Student: One lysine on the target, the bacterial protein GlcG, is flanked by both oily and acidic side chains from a 69-residue minibinder. Here are the sequences.

Target: MTETRTVERPRLTLAGARAILAAAEAEASRNGWPVAIAVVDEGGHLYAFARLDDTQLGSIKVAIGKARSAVLFKRESRLWEEALKAGRLSPLAFPDLLPAEGGIPLLAGGQIVGGIGVSGVKPDEDARVARAGAEALA

Starting binder: SSPLAPFLLEVYREYNEEMRRKLVETVRERLEAAIEALAKQGGEEAERDQEIARAFLRSFEERAEAIDQ

The two are predicted to dock like this:
């Protein structure tokens, strides 16, 4: 028998990315939180983005970095923050890893199809916005 | 060398005073927690890692202060 050389997998569409973004925007707006919200595809490339009014400009690259980190390392960026605090210094060395809460993988059928990243308010508030977006995909 | 420090310093430049203070506090808190955890582990490797974490923190704080001026 021949080995499998390719697989079929779900892919996030623009319509899906926009729905995720809209849900995250709604959560941030409901709380009055000025944040940047980035949705990236399965390669970590920007797919959809919104910056709510009055958001700090530095939050733009942070939101994108959190989303990218979640996809490339297949886990919430918070877990790397926790590893660092526990004495694991590898997050200081890995390219494209941002060990800060607020980045969450987007899943379809257990497969990563992208990531969402949020920055602009407290880390736990950033994560609430990101989770509201991620849950809209389900 | 760490790719994280130059990224954080780019972010620092774009932040206002309040967010700059919070970023420095966050970096310090994280690395001090790592140093404390490594101190509890003990041993030669953990001591070397403590030095790495201290060097990162000192370098970041100095470069952030330079940006403020």
């Amino acid at each position: 028998m021949t080995e499998t050389r390719t697989v079929e997998r779900p892919r996030l569409t623009l319509a899906g990315a926009r729905a995720i973004l809209a849900a995250a925007e709604a959560e941030a707006s409901r709380n009055g939180w000025p944040v940047a919200i980035a949705v990236v595809d399965e390669g970590g490339h920007l797919y959809a983005f919104a910056r709510l009014d009055d958001t700090q400009l530095g939050s733009i690259k942070v939101a994108i970095g959190k989303a990218r980190s979640a996809v490339l390392f297949k886990r919430e960026s918070r877990l790397w923050e926790e590893a660092l605090k526990a004495g694991r210094l590898s997050p200081l060395a890995f390219p494209d890893l941002l060990p800060a809460e607020g980045g969450i993988p987007l899943l379809a059928g257990g497969q990563i199809v992208g990531g969402i990243g949020v920055s602009g308010v407290k880390p736990d508030e950033d994560a609430r916005v990101a989770r509201a977006g991620a849950e809209a995909l389900a | 060398s760490s790719p994280l420090a130059p990224f954080l310093l780019e972010v620092y430049r774009e932040y206002n005073e309040e967010m700059r203070r919070k970023l420095v506090e966050t970096v310090r808190e994280r690395l001090e927690a790592a140093i404390e955890a490594l101190a509890k582990q003990g041993g030669e490797e953990a001591e070397r890692d403590q030095e790495i974490a201290r060097a990162f923190l000192r370098s970041f704080e100095e470069r952030a202060e330079a940006i403020d001026q």

How do they meet?

Tutor: That lysine is Lys61, which faces the binder's first helix. The following loop meets target Gln56, the second helix runs past target Lys85, and the third covers target Leu89 and Leu92. All structures and outcomes here come from computation, not measurement.

Student: Summarise the predicted consequence of changing the binder's serine 2 to asparagine, tyrosine 15 to phenylalanine and asparagine 16 to aspartate.

Tutor: Greatly reduced binding, with no reliable placement on the target. Originally, Ser2 hydrogen-bonds to the backbone of target Leu92, while Tyr15 and Asn16 lie against target Gln56. No single change can be blamed, and the starting design remains the current lead.

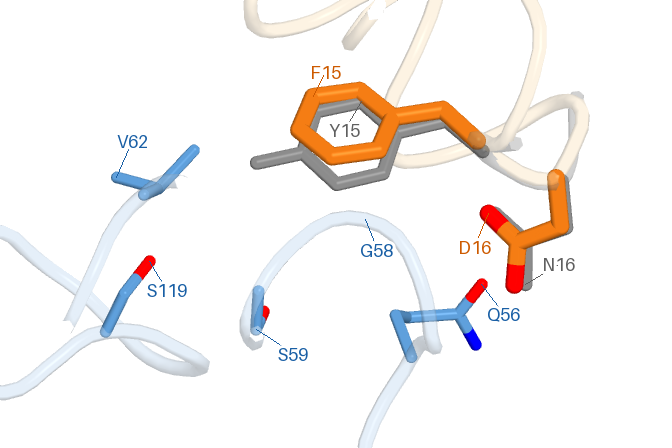
Tyrosine 15 to phenylalanine and asparagine 16 to aspartate near target Gln56 and Gly58, with old side chains gray, new ones orange and target residues blue. Only one of the repeated predictions is pictured each time, with dashes for its possible hydrogen bonds; the text counts only contacts that most of the models share.

Student: Does a candidate with asparagine 16 to aspartate, arginine 30 to leucine and aspartate 49 to tyrosine gain or lose affinity?

Tutor: It is predicted to gain, and becomes the current lead. Asp16 keeps its backbone hydrogen bond to target Gln56 and adds another bond to that residue. Leu30 gives up a salt bridge to target Glu81, but removes a positive charge beside target Lys85 and touches target Leu84. Tyr49 offers target Leu89 a ring instead of a charge. Each could help, but their shares are unknown.

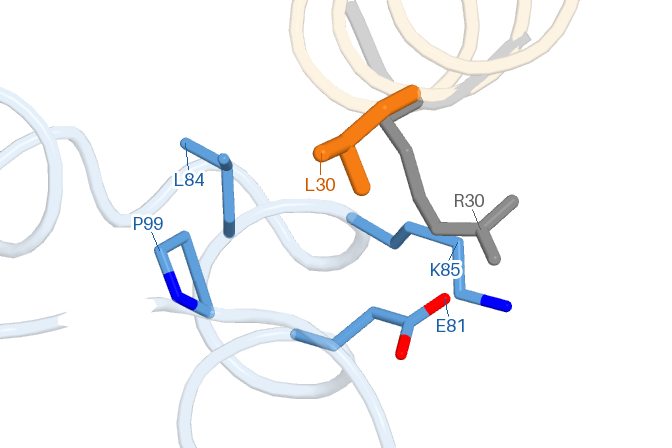
Arginine 30 to leucine beside target Glu81, Leu84 and Lys85.

Student: What's the effect of leucine 4 to phenylalanine, aspartate 16 to phenylalanine and isoleucine 52 to alanine?

Tutor: Strongly negative in the prediction, with no convincing complex. The candidate disturbs Leu4 against target Pro99, Asp16's bonding to target Gln56 and Ile52 against target Leu89, and any of these might matter.

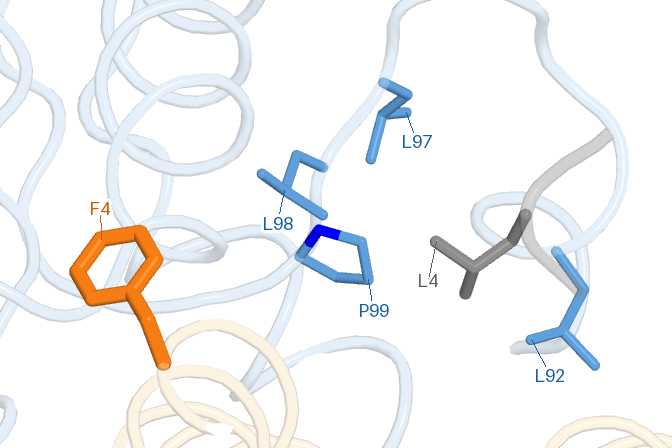
Leucine 4 to phenylalanine near target Leu98 and Pro99.

Student: Summarise what proline 3 to isoleucine does.

Tutor: It reduces predicted binding. Pro3 rests on target Ala93 and Pro95, whereas isoleucine only grazes target Leu92. Proline's rigid ring may hold this end of the binder in place.

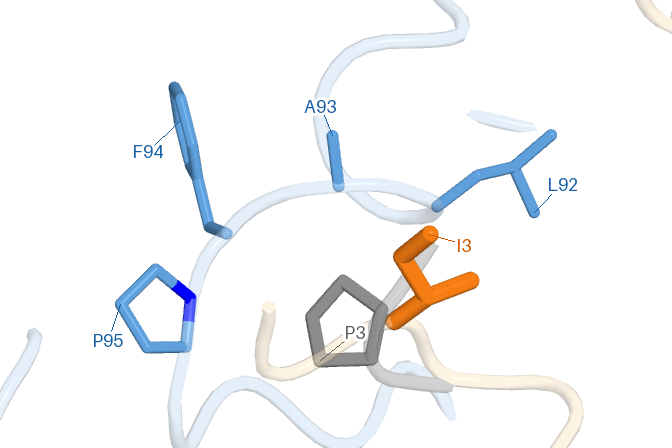
Proline 3 to isoleucine near target Leu92, Ala93 and Pro95.

Student: Is affinity gained or lost with serine 2 to methionine, aspartate 16 to leucine and alanine 53 to leucine?

Tutor: Much is lost in the model, which finds no dependable pose. Ser2 and Asp16 lose polar side chains beside target Leu92 and Gln56, respectively, and leucine could crowd the spot where Ala53 meets target Leu89.

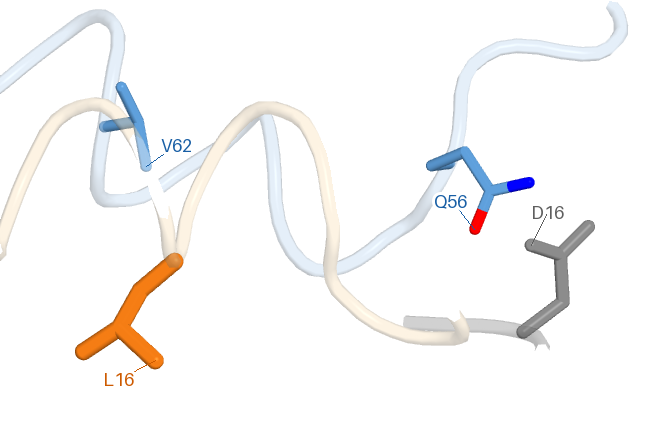
Aspartate 16 to leucine near target Gln56 and Val62.

Student: What's the predicted effect of tyrosine 49 to phenylalanine?

Tutor: Neutral. Both rings lie against target Leu89, so the hydroxyl seems dispensable. The current lead keeps tyrosine.

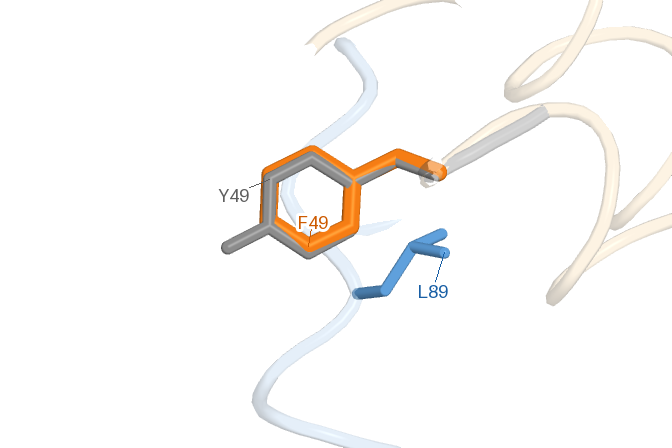
Tyrosine 49 to phenylalanine beside target Leu89.

Student: What is the consequence of phenylalanine 7 to tryptophan?

Tutor: Reduced binding is predicted. Both rings touch target Lys61, Val62 and Leu98, so the contacts don't explain it. The larger ring may simply fit less comfortably.

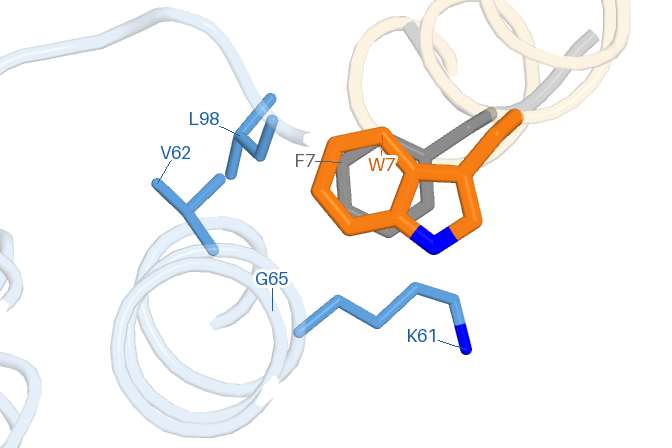
Phenylalanine 7 to tryptophan among target Lys61, Val62 and Leu98.

Student: Tell me whether proline 3 to tryptophan, aspartate 16 to leucine and alanine 37 to arginine gain or lose affinity.

Tutor: They are predicted to lose heavily, leaving the binder's position uncertain. Bulky residues replace Pro3 by target Pro95 and Ala37 by target Ala86, while Asp16's carboxylate disappears again. The causes can't be separated.

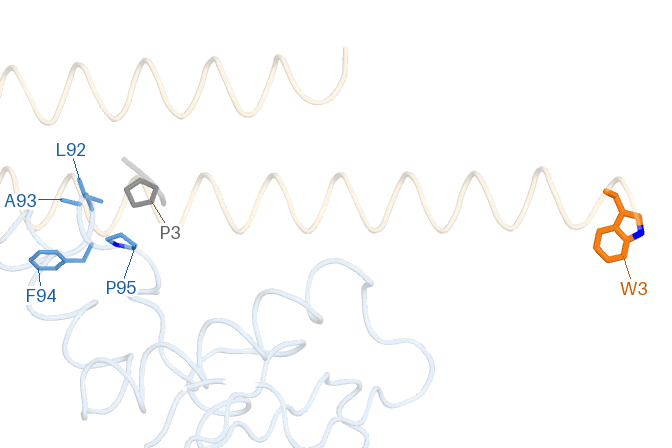
Proline 3 to tryptophan near target Ala93 and Pro95.

Student: What's the effect of aspartate 16 to tyrosine alone?

Tutor: Sharply negative, by prediction. Asp16 hydrogen-bonds to target Gln56, and with tyrosine no credible pose remains. This change suffices by itself, suggesting that the loop needs a small polar residue here, which could also explain the losses with phenylalanine and leucine.

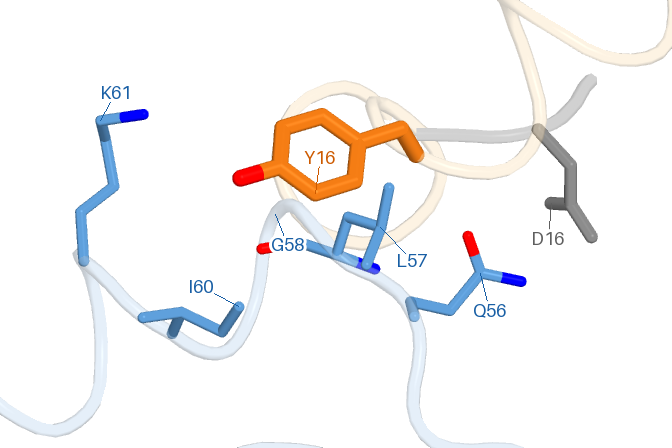
Aspartate 16 to tyrosine near target Gln56, Leu57 and Gly58.

Student: Sum up leucine 4 to phenylalanine, phenylalanine 7 to valine and alanine 53 to glycine.

Tutor: Predicted binding is greatly reduced, and the docking is unreliable. Leu4 and Phe7 normally cover target Pro99 and Leu98, and Ala53 meets target Leu89. Valine may leave a gap and glycine may loosen the helix, but neither is tested alone.

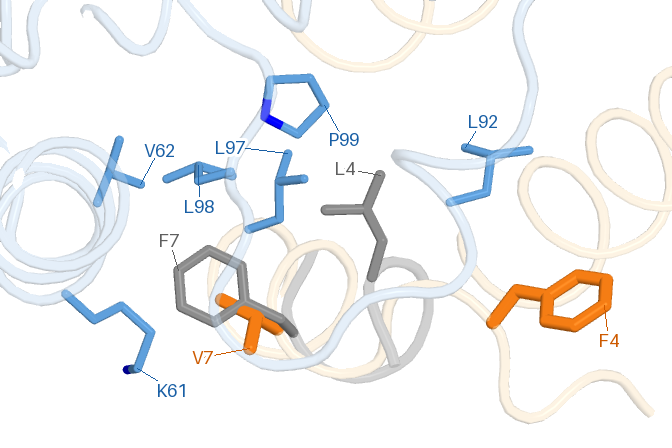
Leucine 4 to phenylalanine and phenylalanine 7 to valine near target Val62, Leu98 and Pro99.

Student: Does alanine 37 to phenylalanine gain or lose affinity?

Tutor: It loses predicted affinity. The ring touches target Ala86, just as alanine does, and finds no new partner. Perhaps the helix passes too close here for such bulk.

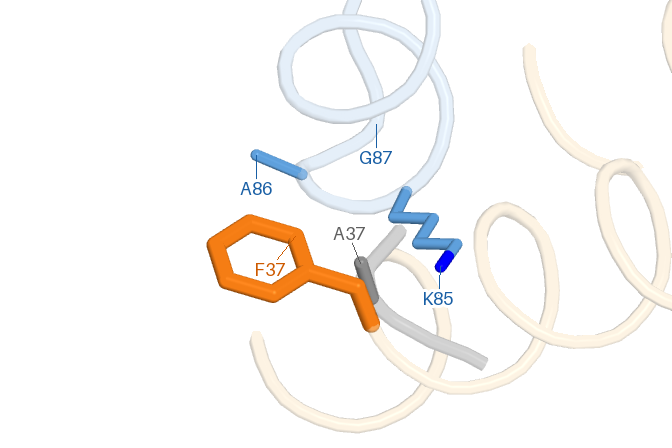
Alanine 37 to phenylalanine beside target Lys85, Ala86 and Gly87.

Student: And the effect of leucine 30 to valine?

Tutor: Neutral in the model. The shorter side chain still reaches target Leu84 and Lys85.

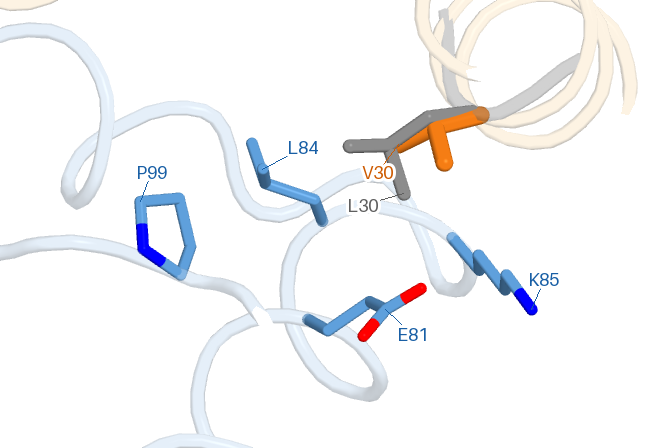
Leucine 30 to valine near target Leu84 and Lys85.

Student: Summarise the consequence of glutamate 10 to alanine, glutamate 14 to arginine and aspartate 16 to proline.

Tutor: Far weaker predicted binding, without a trustworthy pose. Both glutamates sit by target Lys61, and Glu14 forms a salt bridge that arginine would replace with like charges. Proline also removes Asp16's carboxylate and backbone NH, so charge may not be the cause.

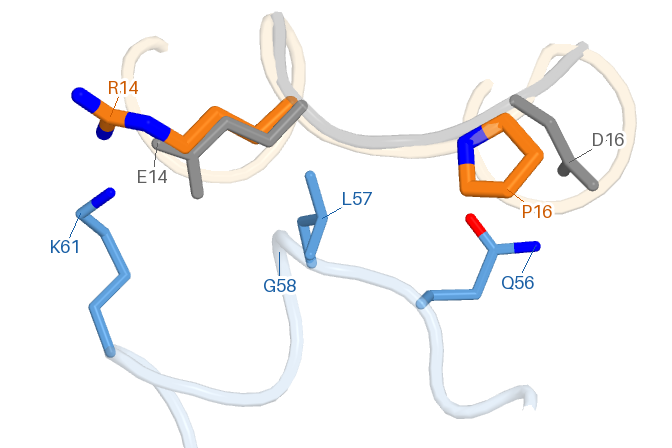
Glutamate 14 to arginine and aspartate 16 to proline near target Gln56 and Lys61.

Student: Does leucine 30 to glycine gain or lose affinity?

Tutor: Neither; predicted affinity is about the same. Glycine gives up target Leu84 and hardly reaches target Lys85, so leucine's packing apparently contributes little. The current lead stays.

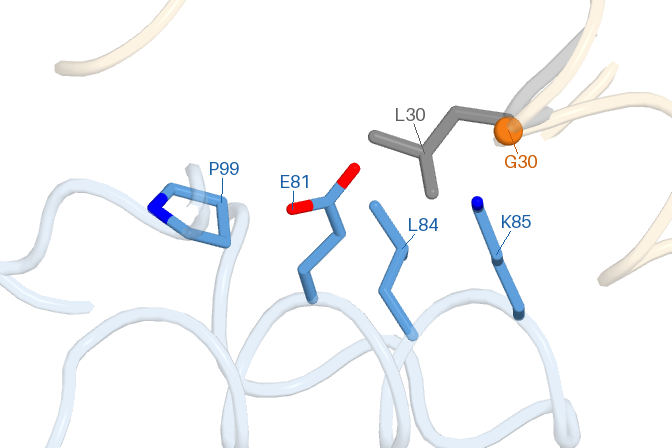
Leucine 30 to glycine near target Leu84 and Lys85.

Student: What's the effect of serine 2 to asparagine, methionine 19 to tyrosine and alanine 37 to serine?

Tutor: Neutral, as computed, so none is kept. Asn2 loses serine's hold on target Leu92. Tyr19 stays against target Gln56 and hydrogen-bonds to the backbone of target Gly120, while Ser37 bonds to that of target Lys85. Gains and losses may cancel, or all be small.

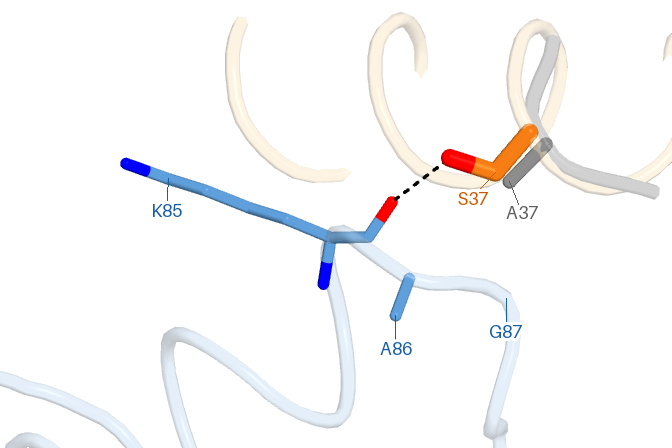
Alanine 37 to serine beside target Lys85 and Ala86.

Student: Summarise leucine 4 to histidine, leucine 31 to isoleucine and tyrosine 49 to phenylalanine.

Tutor: Greatly reduced binding is predicted. His4 leaves target Pro99, touches target Leu92 and Phe94, and hydrogen-bonds to the backbones of target Leu92 and Leu97. Residue 31 still only brushes target Leu92, and Phe49, harmless alone, stays on target Leu89. A polar ring among oily residues is a plausible cost, but Ile31 cannot be excluded.

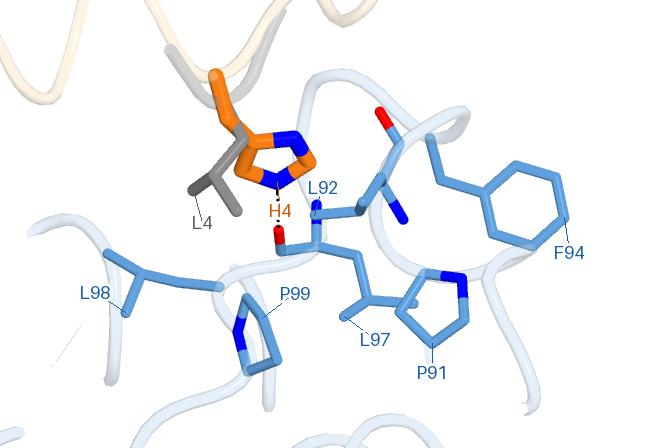
Leucine 4 to histidine near target Leu92, Phe94, Leu97 and Pro99.

Student: Tell me whether leucine 30 to tryptophan gains or loses affinity.

Tutor: It gains predicted affinity and becomes the current lead. Tryptophan keeps target Leu84 and Lys85, extends to target Pro99 and Ala100, and hydrogen-bonds to target Glu81. The binder's Glu29 also forms a salt bridge with target Lys85. Leucine, valine and glycine probably tie because none reaches far enough, whereas the indole offers both a broad surface and a hydrogen-bond donor.

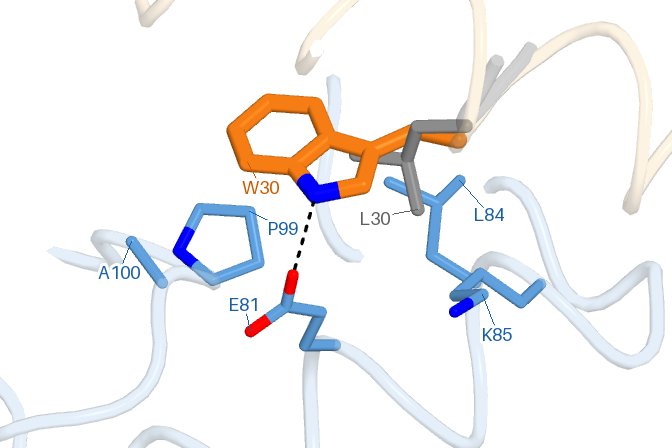
Leucine 30 to tryptophan among target Glu81, Leu84, Lys85, Pro99 and Ala100.

Student: What's the predicted effect of glutamate 10 to methionine?

Tutor: Neutral, so glutamate stays. In the current lead it scarcely touches target Lys61. Methionine lies against that lysine, but the binder's Val11 loses contact with it. The charge at position 10 seems unnecessary.

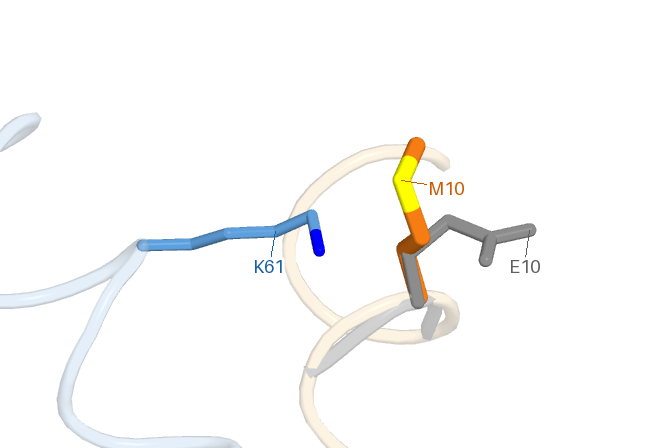
Glutamate 10 to methionine beside target Lys61.

Student: Summarise the consequence of phenylalanine 7 to isoleucine, glutamate 14 to tyrosine and tyrosine 15 to threonine.

Tutor: Reduced binding, by prediction. Ile7 loses the ring's contacts with target Lys61 and Leu98, Tyr14 drops the salt bridge to target Lys61, and Thr15 only skims target Gln56 and Gly58. The binder's Asp16 also loses its backbone bond to target Gln56. Its Glu10 now pairs with target Lys61, apparently without compensating.

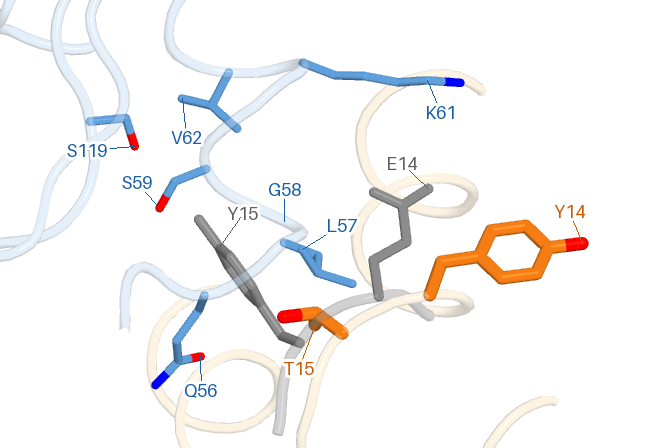
Glutamate 14 to tyrosine and tyrosine 15 to threonine near target Gln56, Gly58 and Lys61.

Student: Which design is best overall?

Tutor: The one carrying asparagine 16 to aspartate, arginine 30 to tryptophan and aspartate 49 to tyrosine. Its modelled interface is confident, and its predicted binding is far better than the starting design's.

Final binder: SSPLAPFLLEVYREYDEEMRRKLVETVREWLEAAIEALAKQGGEEAERYQEIARAFLRSFEERAEAIDQ

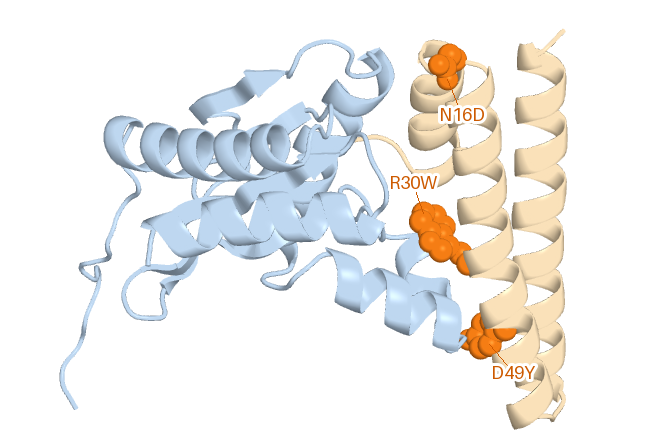
The whole final complex, with the target pale blue, the binder pale orange and side chains that differ from the start as orange spheres.

Student: So what does this target want from a binder?

Tutor: The predictions favor tryptophan at binder position 30, spanning target Glu81, Leu84, Lys85 and Pro99, and a small polar residue such as aspartate at 16, bonding to target Gln56. They prefer proline at 3 and phenylalanine at 7, and accept either tyrosine or phenylalanine at 49 against target Leu89.

Evidence for keeping the binder's Leu4, Glu14, Tyr15, Ile52 and Ala53 is weaker, because they change only in combinations. Its Val11 and Phe56 supply hydrophobic contacts but go untested. The predictions argue against bulk at 16 or 37, against enlarging the ring at 7, and against assuming that extra hydrogen bonds make a better design.